# Side-chain changes in a minibinder against a proteasome alpha subunit

The binder covered a patch of helices and loops on a eukaryotic proteasome alpha-type subunit, where exposed leucines and alanines lay among polar and charged groups. All structures and outcomes here were predicted computationally, and none was tested by experiment.

Target sequence: MFLTRNEYDRGVNTFSPEGRLFQVEYSLEAIKLGSTAIGVATSEGVVLGVEKRVTSPLLESSSIEKIVEIDRHLGCAMSGLTADARTMIEHARTETLSHDLQYDEAIRVETVTQAVCDLALRFGESVDGGDDDDDHAMSRPFGVALLIAGVDEDGPQLYHAEPSGTFYRYDAKAIGSGSEGAQQELQNEYHKSLTLAEAEQLVLKILKQVMEEKLDSKNVQLASVTPGAGFKAYSETDMAEVVGRMPESET

Starting binder, 89 residues: GFEEIRDEMLSYEDILTERQRELLNEVIYYLKKKNKEKARDAIEDLLYEFFKDADYEDKRAREFAQFMIALYDIVATEIYEEWVRKYLN

A model of the two together, with the target as the first chain:
Amino acid sequence: MFLTRNEYDRGVNTFSPEGRLFQVEYSLEAIKLGSTAIGVATSEGVVLGVEKRVTSPLLESSSIEKIVEIDRHLGCAMSGLTADARTMIEHARTETLSHDLQYDEAIRVETVTQAVCDLALRFGESVDGGDDDDDHAMSRPFGVALLIAGVDEDGPQLYHAEPSGTFYRYDAKAIGSGSEGAQQELQNEYHKSLTLAEAEQLVLKILKQVMEEKLDSKNVQLASVTPGAGFKAYSETDMAEVVGRMPESET
Amino acid sequence: GFEEIRDEMLSYEDILTERQRELLNEVIYYLKKKNKEKARDAIEDLLYEFFKDADYEDKRAREFAQFMIALYDIVATEIYEEWVRKYLN
């Protein structure tokens, strides 16, 4: 039993508890249509890669970042309605800063991931401006999925956070429109002894296989999180170098 | 500009239901009025209705959804950037 979202203010969801489950399902569809993002965790660090899809020449979306730094030891890639991620990333940054100030140490990767997912569970809990106590709640689920990469005392780690409020740790995970094919290829080619450089090449290889556009150094973005250097967003020079190392005969 | 974006959206009318066309017209209306917050909300409503029925084996359905997702990201980002400029500068 459902009323469409068009028939009432989105802040009032009193018709069915199962309506929240259907809304999460449609958020997952937005994610499946988003640009492909891939994360690969190795003992040397975690690599994140995203497709910088040109959806239309009429839309200037190239300045919207799909990989961001949360802290020196934490990075995040996203797919779906990426504008929704801003609130999640700001929350993660706040939790990270608060933890550092309170305990004088870096927050653990799982802890920040949990905090982000707890925020995702709060949609629909506070619905109007008559009471300002809970005005951080969204009227709908986030339409974005995150790959959270980091390094803490347990080493390099990769988490996938869903708008359902659930998260899982992975050795390698793909999200977005190419994710089904990408995940199959990750399952076939991942091994625990990958070096960081091999993980960079694996991410690029898989992106090349699932992208509709021909991969070049300008339509993909990479980042890594390593124990020594922390978060690194690959520069244009870095991207040209790593793409230049791809086997040319396989293009 | 607005007119090219409007025309691109309207080029998909043949794959939309009547309700989805109503929502598309709301998007067009609020974009024209430069009411970014209501345009964002209308795009959300349209995507929600479109996801119920879309056949993603259909290339045009995928292209439409991806266009509207990208448009959503742009509009929502502009709302945020305007807020930052107003209150932090």

At the start, the binder's first helix lay against target L58 and L59. Its third helix met target Y26, E29, A30, L33 and R140, while its fourth ran past target L33, the loop around T55 and the stretch from L81 to E90. Each step altered the incumbent, the best binder so far, and changes were carried forward only when they improved on it.

1. D to Q at position 45 was paired with F to I at position 67. Binder D45, in the third helix, had formed a salt bridge with target R10, and F67, in the fourth, had rested on target S56 and L59. Predicted binding was about the same, so the incumbent stayed. Q45 found no steady partner and I67 met target T55, suggesting that neither the bridge nor the ring was essential.

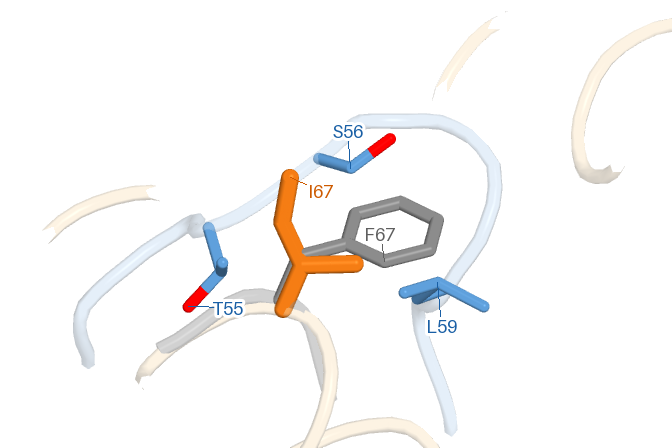
F to I at position 67, with the old side chain gray, the new one orange, and target T55, S56 and L59 blue. Only one of the repeated predictions is pictured each time, with dashes for its possible hydrogen bonds; the text follows the consensus of the predictions, so the two can differ.

2. In the third helix, L to I at position 47 accompanied Y to G at position 48. L47 had grazed target L81, and Y48 had leaned on target Y26. The pair left predicted binding essentially unchanged and was dropped. I47 still grazed L81, while G48 hardly reached Y26, so the aromatic contact probably contributed little.

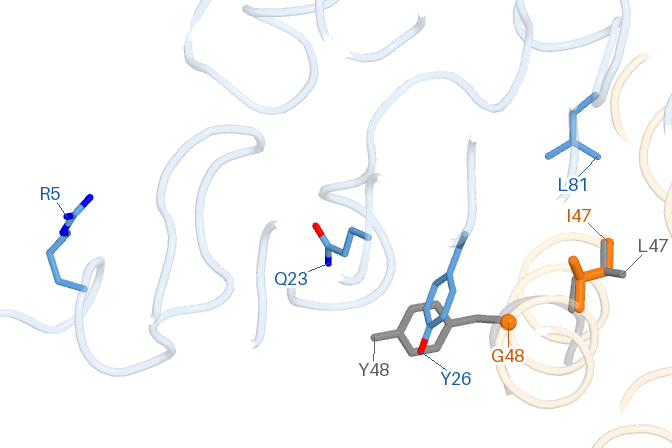
Y to G at position 48 and L to I at position 47, near target Y26 and L81.

3. E to L at position 44 replaced a third-helix glutamate that lay against target R140 and formed a salt bridge with it. The variant was predicted to bind more tightly and became the incumbent. L44 kept the packing without the charge, and binder Y72 now also pressed against target D84. Leucine may have suited the hydrocarbon stem of the arginine while costing less to shield from water.

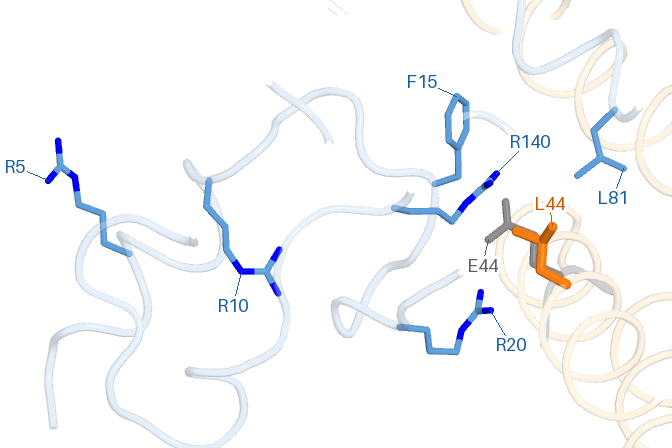
E to L at position 44, with target R10, L81 and R140.

4. This step combined E to R at position 4 with D to S at position 73. E4 had touched target L58, while D73, in the fourth helix, had contacted target L81 and hydrogen-bonded to the T82 side chain and the backbone of T82 and A83. The result was a far poorer predicted binder and was discarded. R4 still touched L58, but S73 bonded only to T82, and binder I5 lost target L59. Serine probably replaced the carboxylate's hydrogen bonds poorly, although neither change was tested alone.

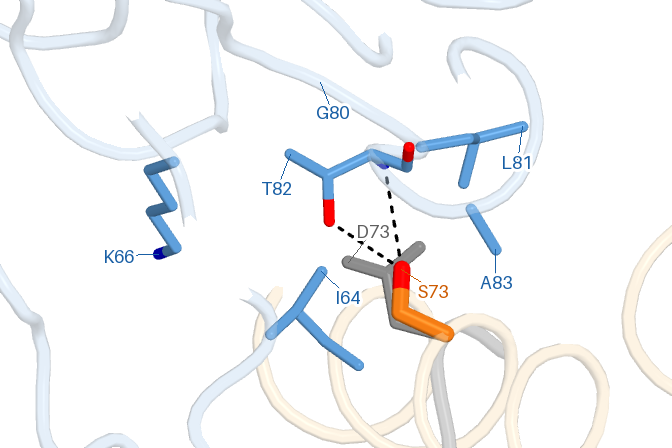
D to S at position 73, beside target L81, T82 and A83.

5. Y to R at position 56 altered a binder loop residue that had rested on target L33. Predicted binding held level, and the tyrosine stayed. R56 formed salt bridges with target E25 and E29. Exposed charge pairs compete with water, so these may only have repaid the lost hydrophobic contact.

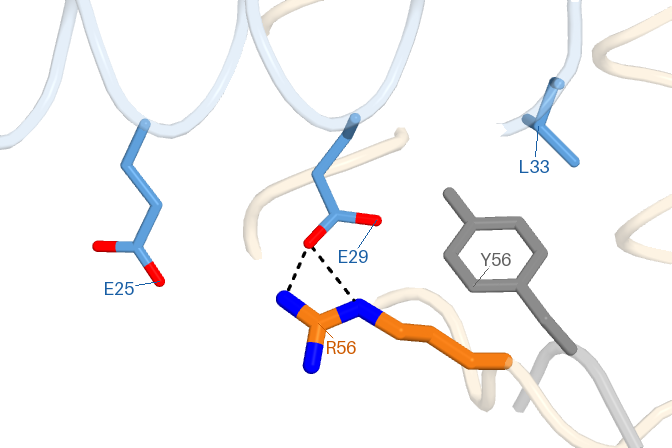
Y to R at position 56, with target E25, E29 and L33.

6. L to W at position 47 enlarged the residue that skimmed target L81. This was predicted to weaken binding greatly and was rejected. W47 reached target A30 and L33, but binder F51 lost both. The bulky indole seems to have displaced a neighbour that fitted that surface better.

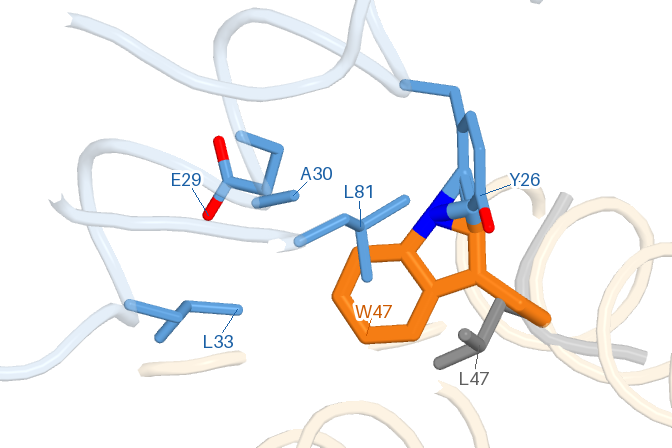
L to W at position 47, among target A30, L33 and L81.

7. I to M at position 69 changed a fourth-helix residue nestled against target A30, L33 and L81. This gave a better predicted binder, which became the incumbent. M69 kept those partners and added target G80, while binder Y48 gained target R140. The longer, unbranched methionine probably reached further into this nonpolar patch.

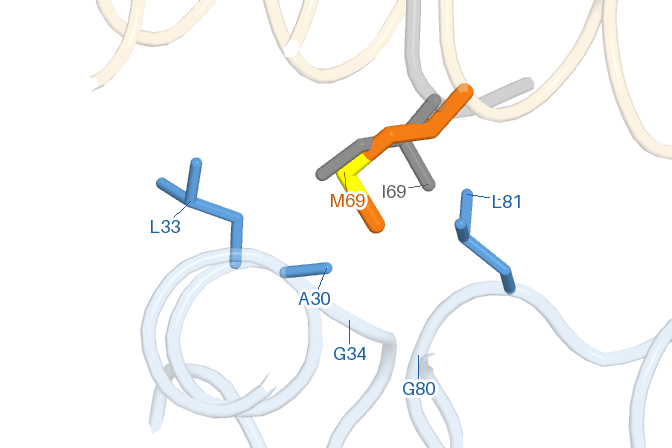
I to M at position 69, with target A30, L33, G80 and L81.

8. Y to T at position 56 came with D to L at position 73. Y56 had touched target L33, and D73 had contacted target I64 while hydrogen-bonding to T82 and A83. The variant was predicted to bind far more weakly and was set aside. Its placement on the target was too uncertain to assign contacts. Leucine's side chain cannot form hydrogen bonds, a plausible cause in line with step 4, but T56 may also have contributed.

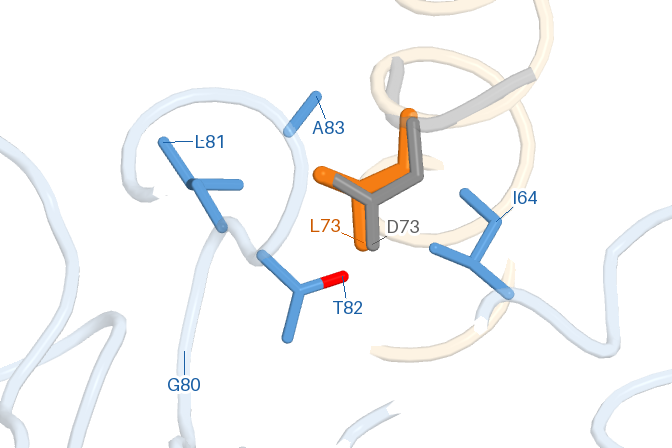
D to L at position 73, overlaid on the earlier design's pose, near target I64, T82 and A83.

9. Y to A at position 48 was combined with Y to R at position 56. Y48 had lain against target Y26 and R140, and Y56 against target L33. Together they were predicted to strengthen binding, and both were carried forward. A48 only brushed Y26, R56 lay along target E29, and binder Y72 gained target A83. Removing bulk may have let the binder settle differently, but neither change can take the credit: R56 alone had been neutral in an earlier incumbent, and A48 was never isolated.

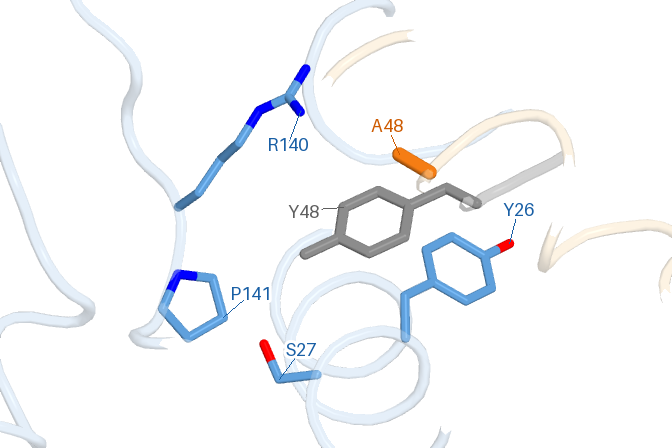
Y to A at position 48, near target Y26 and R140.

10. K to L at position 52 removed a third-helix charge from beside target Y26. There was no appreciable change in predicted binding, so the lysine remained. L52 met target F22 instead, and binder A48 settled against Y26, apparently an even trade.

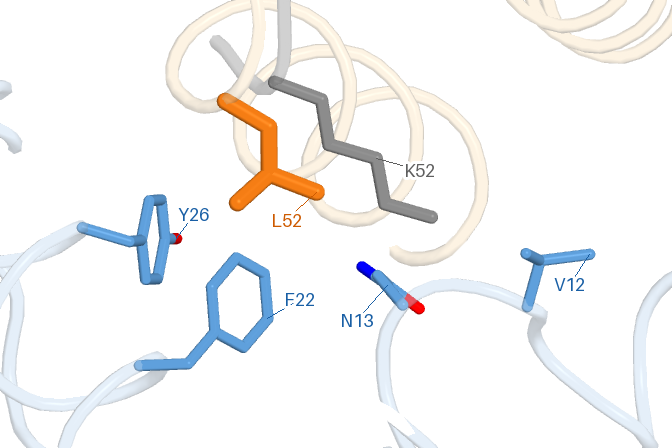
K to L at position 52, with target F22 and Y26.

11. A to G at position 48 removed the methyl group that brushed target Y26. The variant was predicted to bind about as tightly and was not kept. The binder shifted, leaving G48 in faint contact with target F22 and Y26. The methyl probably supplied little direct packing.

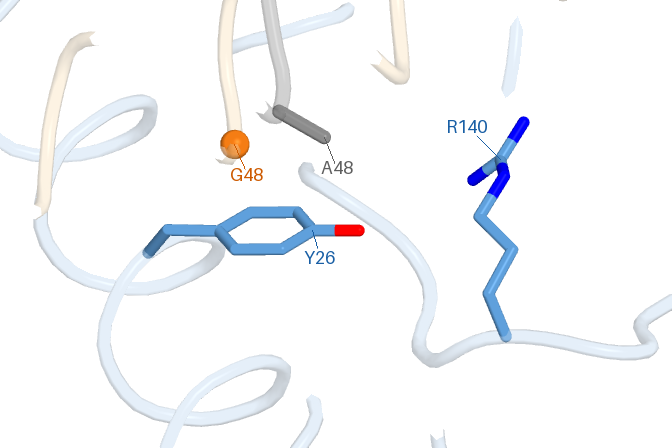
A to G at position 48, near target Y26 and R140.

12. M to L at position 69 replaced the side chain spanning target A30, L33, G80 and L81. Predicted binding weakened sharply, and methionine was retained. L69 missed G80 while keeping the other partners, and binder Y72 lost target A83. Isoleucine had also fallen short of G80, suggesting that reach and shape mattered beyond hydrophobicity.

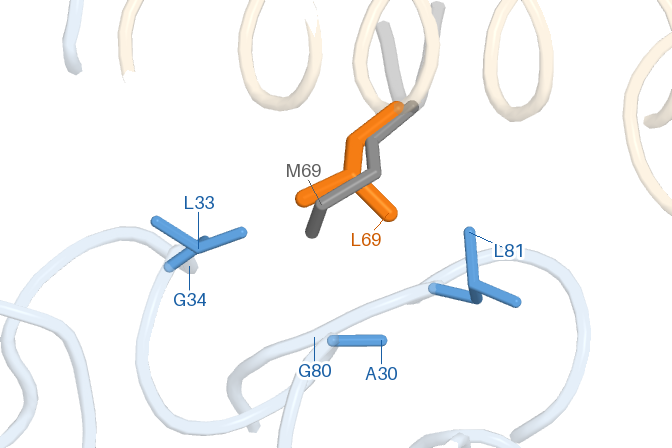
M to L at position 69, with target A30, L33, G80 and L81.

13. D to E at position 41 lengthened a third-helix residue with no lasting target contact. Predicted binding was much the same, and the incumbent stood. E41 also lacked a partner, which likely explains the indifference.

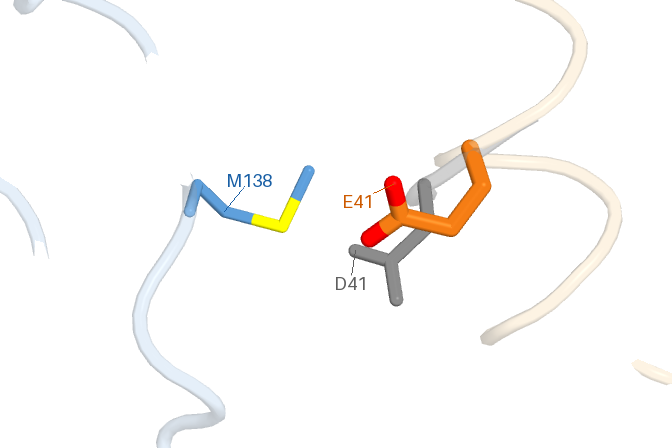
D to E at position 41, with target M138.

14. N to Q at position 35 was joined by Q to R at position 66. N35, in a loop, had no steady partner, while Q66, in the fourth helix, hydrogen-bonded to the backbone of target L33. The variant was a comparable predicted binder and was not adopted. The binder shifted, and Q35 remained unengaged. R66 kept the hydrogen bond, touched target L33 and R53, and formed a salt bridge with target E212. Repulsion from R53 may have offset these gains.

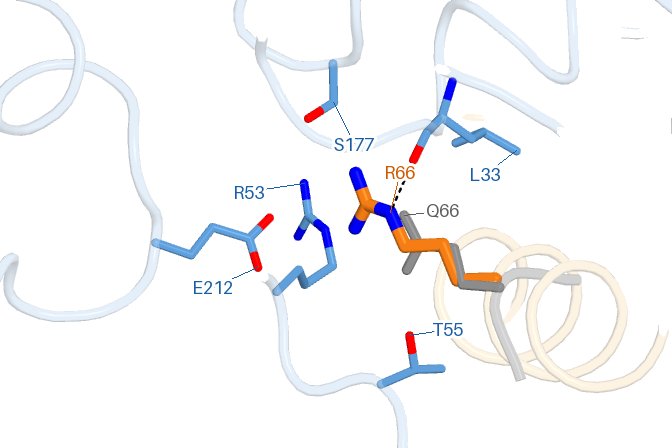
Q to R at position 66, among target L33, R53 and E212.

15. R to E at position 56 reversed the charge lying against target E29. Predicted binding scarcely moved, and the arginine stayed. E56 paired with target K32 but sat near the like charge of E29. This mixed-charge edge apparently accommodated either sign.

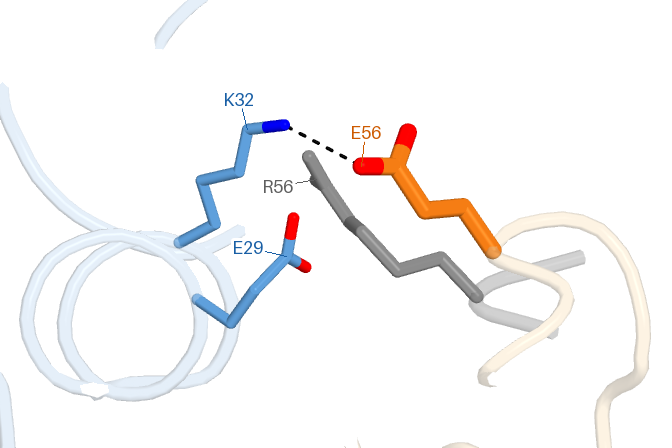
R to E at position 56, with target E29 and K32.

16. Q to R at position 66, this time alone, replaced the glutamine bonded to the backbone of target L33. It was predicted neither to strengthen nor to weaken binding appreciably, and was left out. R66 made the same contacts as in step 14, again suggesting that attraction to target E212 was balanced by repulsion from target R53.

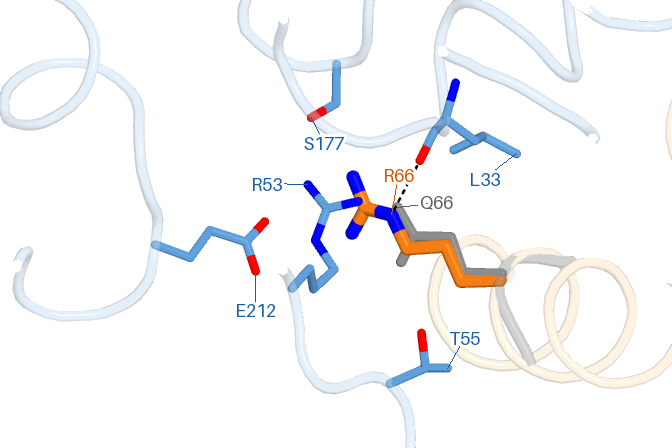
Q to R at position 66, beside target L33, R53 and E212.

The best design overall came from step 9 and was predicted to bind far more tightly than the start, with a confidently modelled interface. It carried E to L at position 44, Y to A at position 48, Y to R at position 56 and I to M at position 69.

Final binder: GFEEIRDEMLSYEDILTERQRELLNEVIYYLKKKNKEKARDAILDLLAEFFKDADREDKRAREFAQFMMALYDIVATEIYEEWVRKYLN

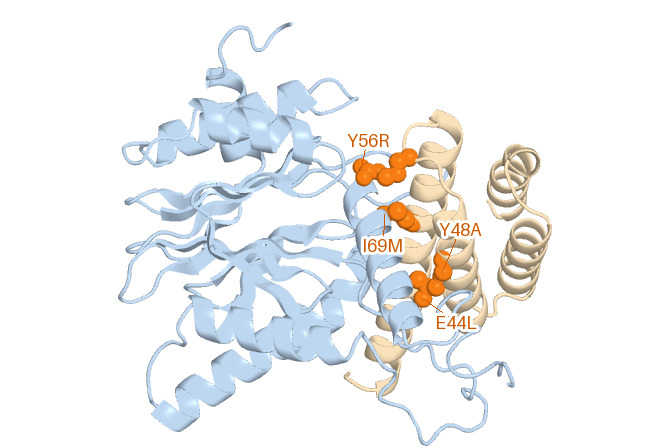
The final complex, with the target pale blue, the binder pale orange and side chains differing from the start as orange spheres.

The predictions favored an interface built around the binder's fourth helix. Position 69 did best with flexible, nonpolar methionine, which reached target G80 as well as A30, L33 and L81. Position 73 appeared to need aspartate's hydrogen bonds to target T82 and A83, though it was only changed alongside other positions. Binder F51 and Y72 supplied broad aromatic contacts but were never varied. Against target R140, leucine at position 44 was preferred to glutamate, and alanine at 48 with arginine at 56 was favored as a pair.

The predictions argued against branched side chains at binder position 69, serine or leucine at 73, and a bulky ring at 47 that competed with F51. Extra salt bridges from positions 56 and 66 brought no clear predicted gain.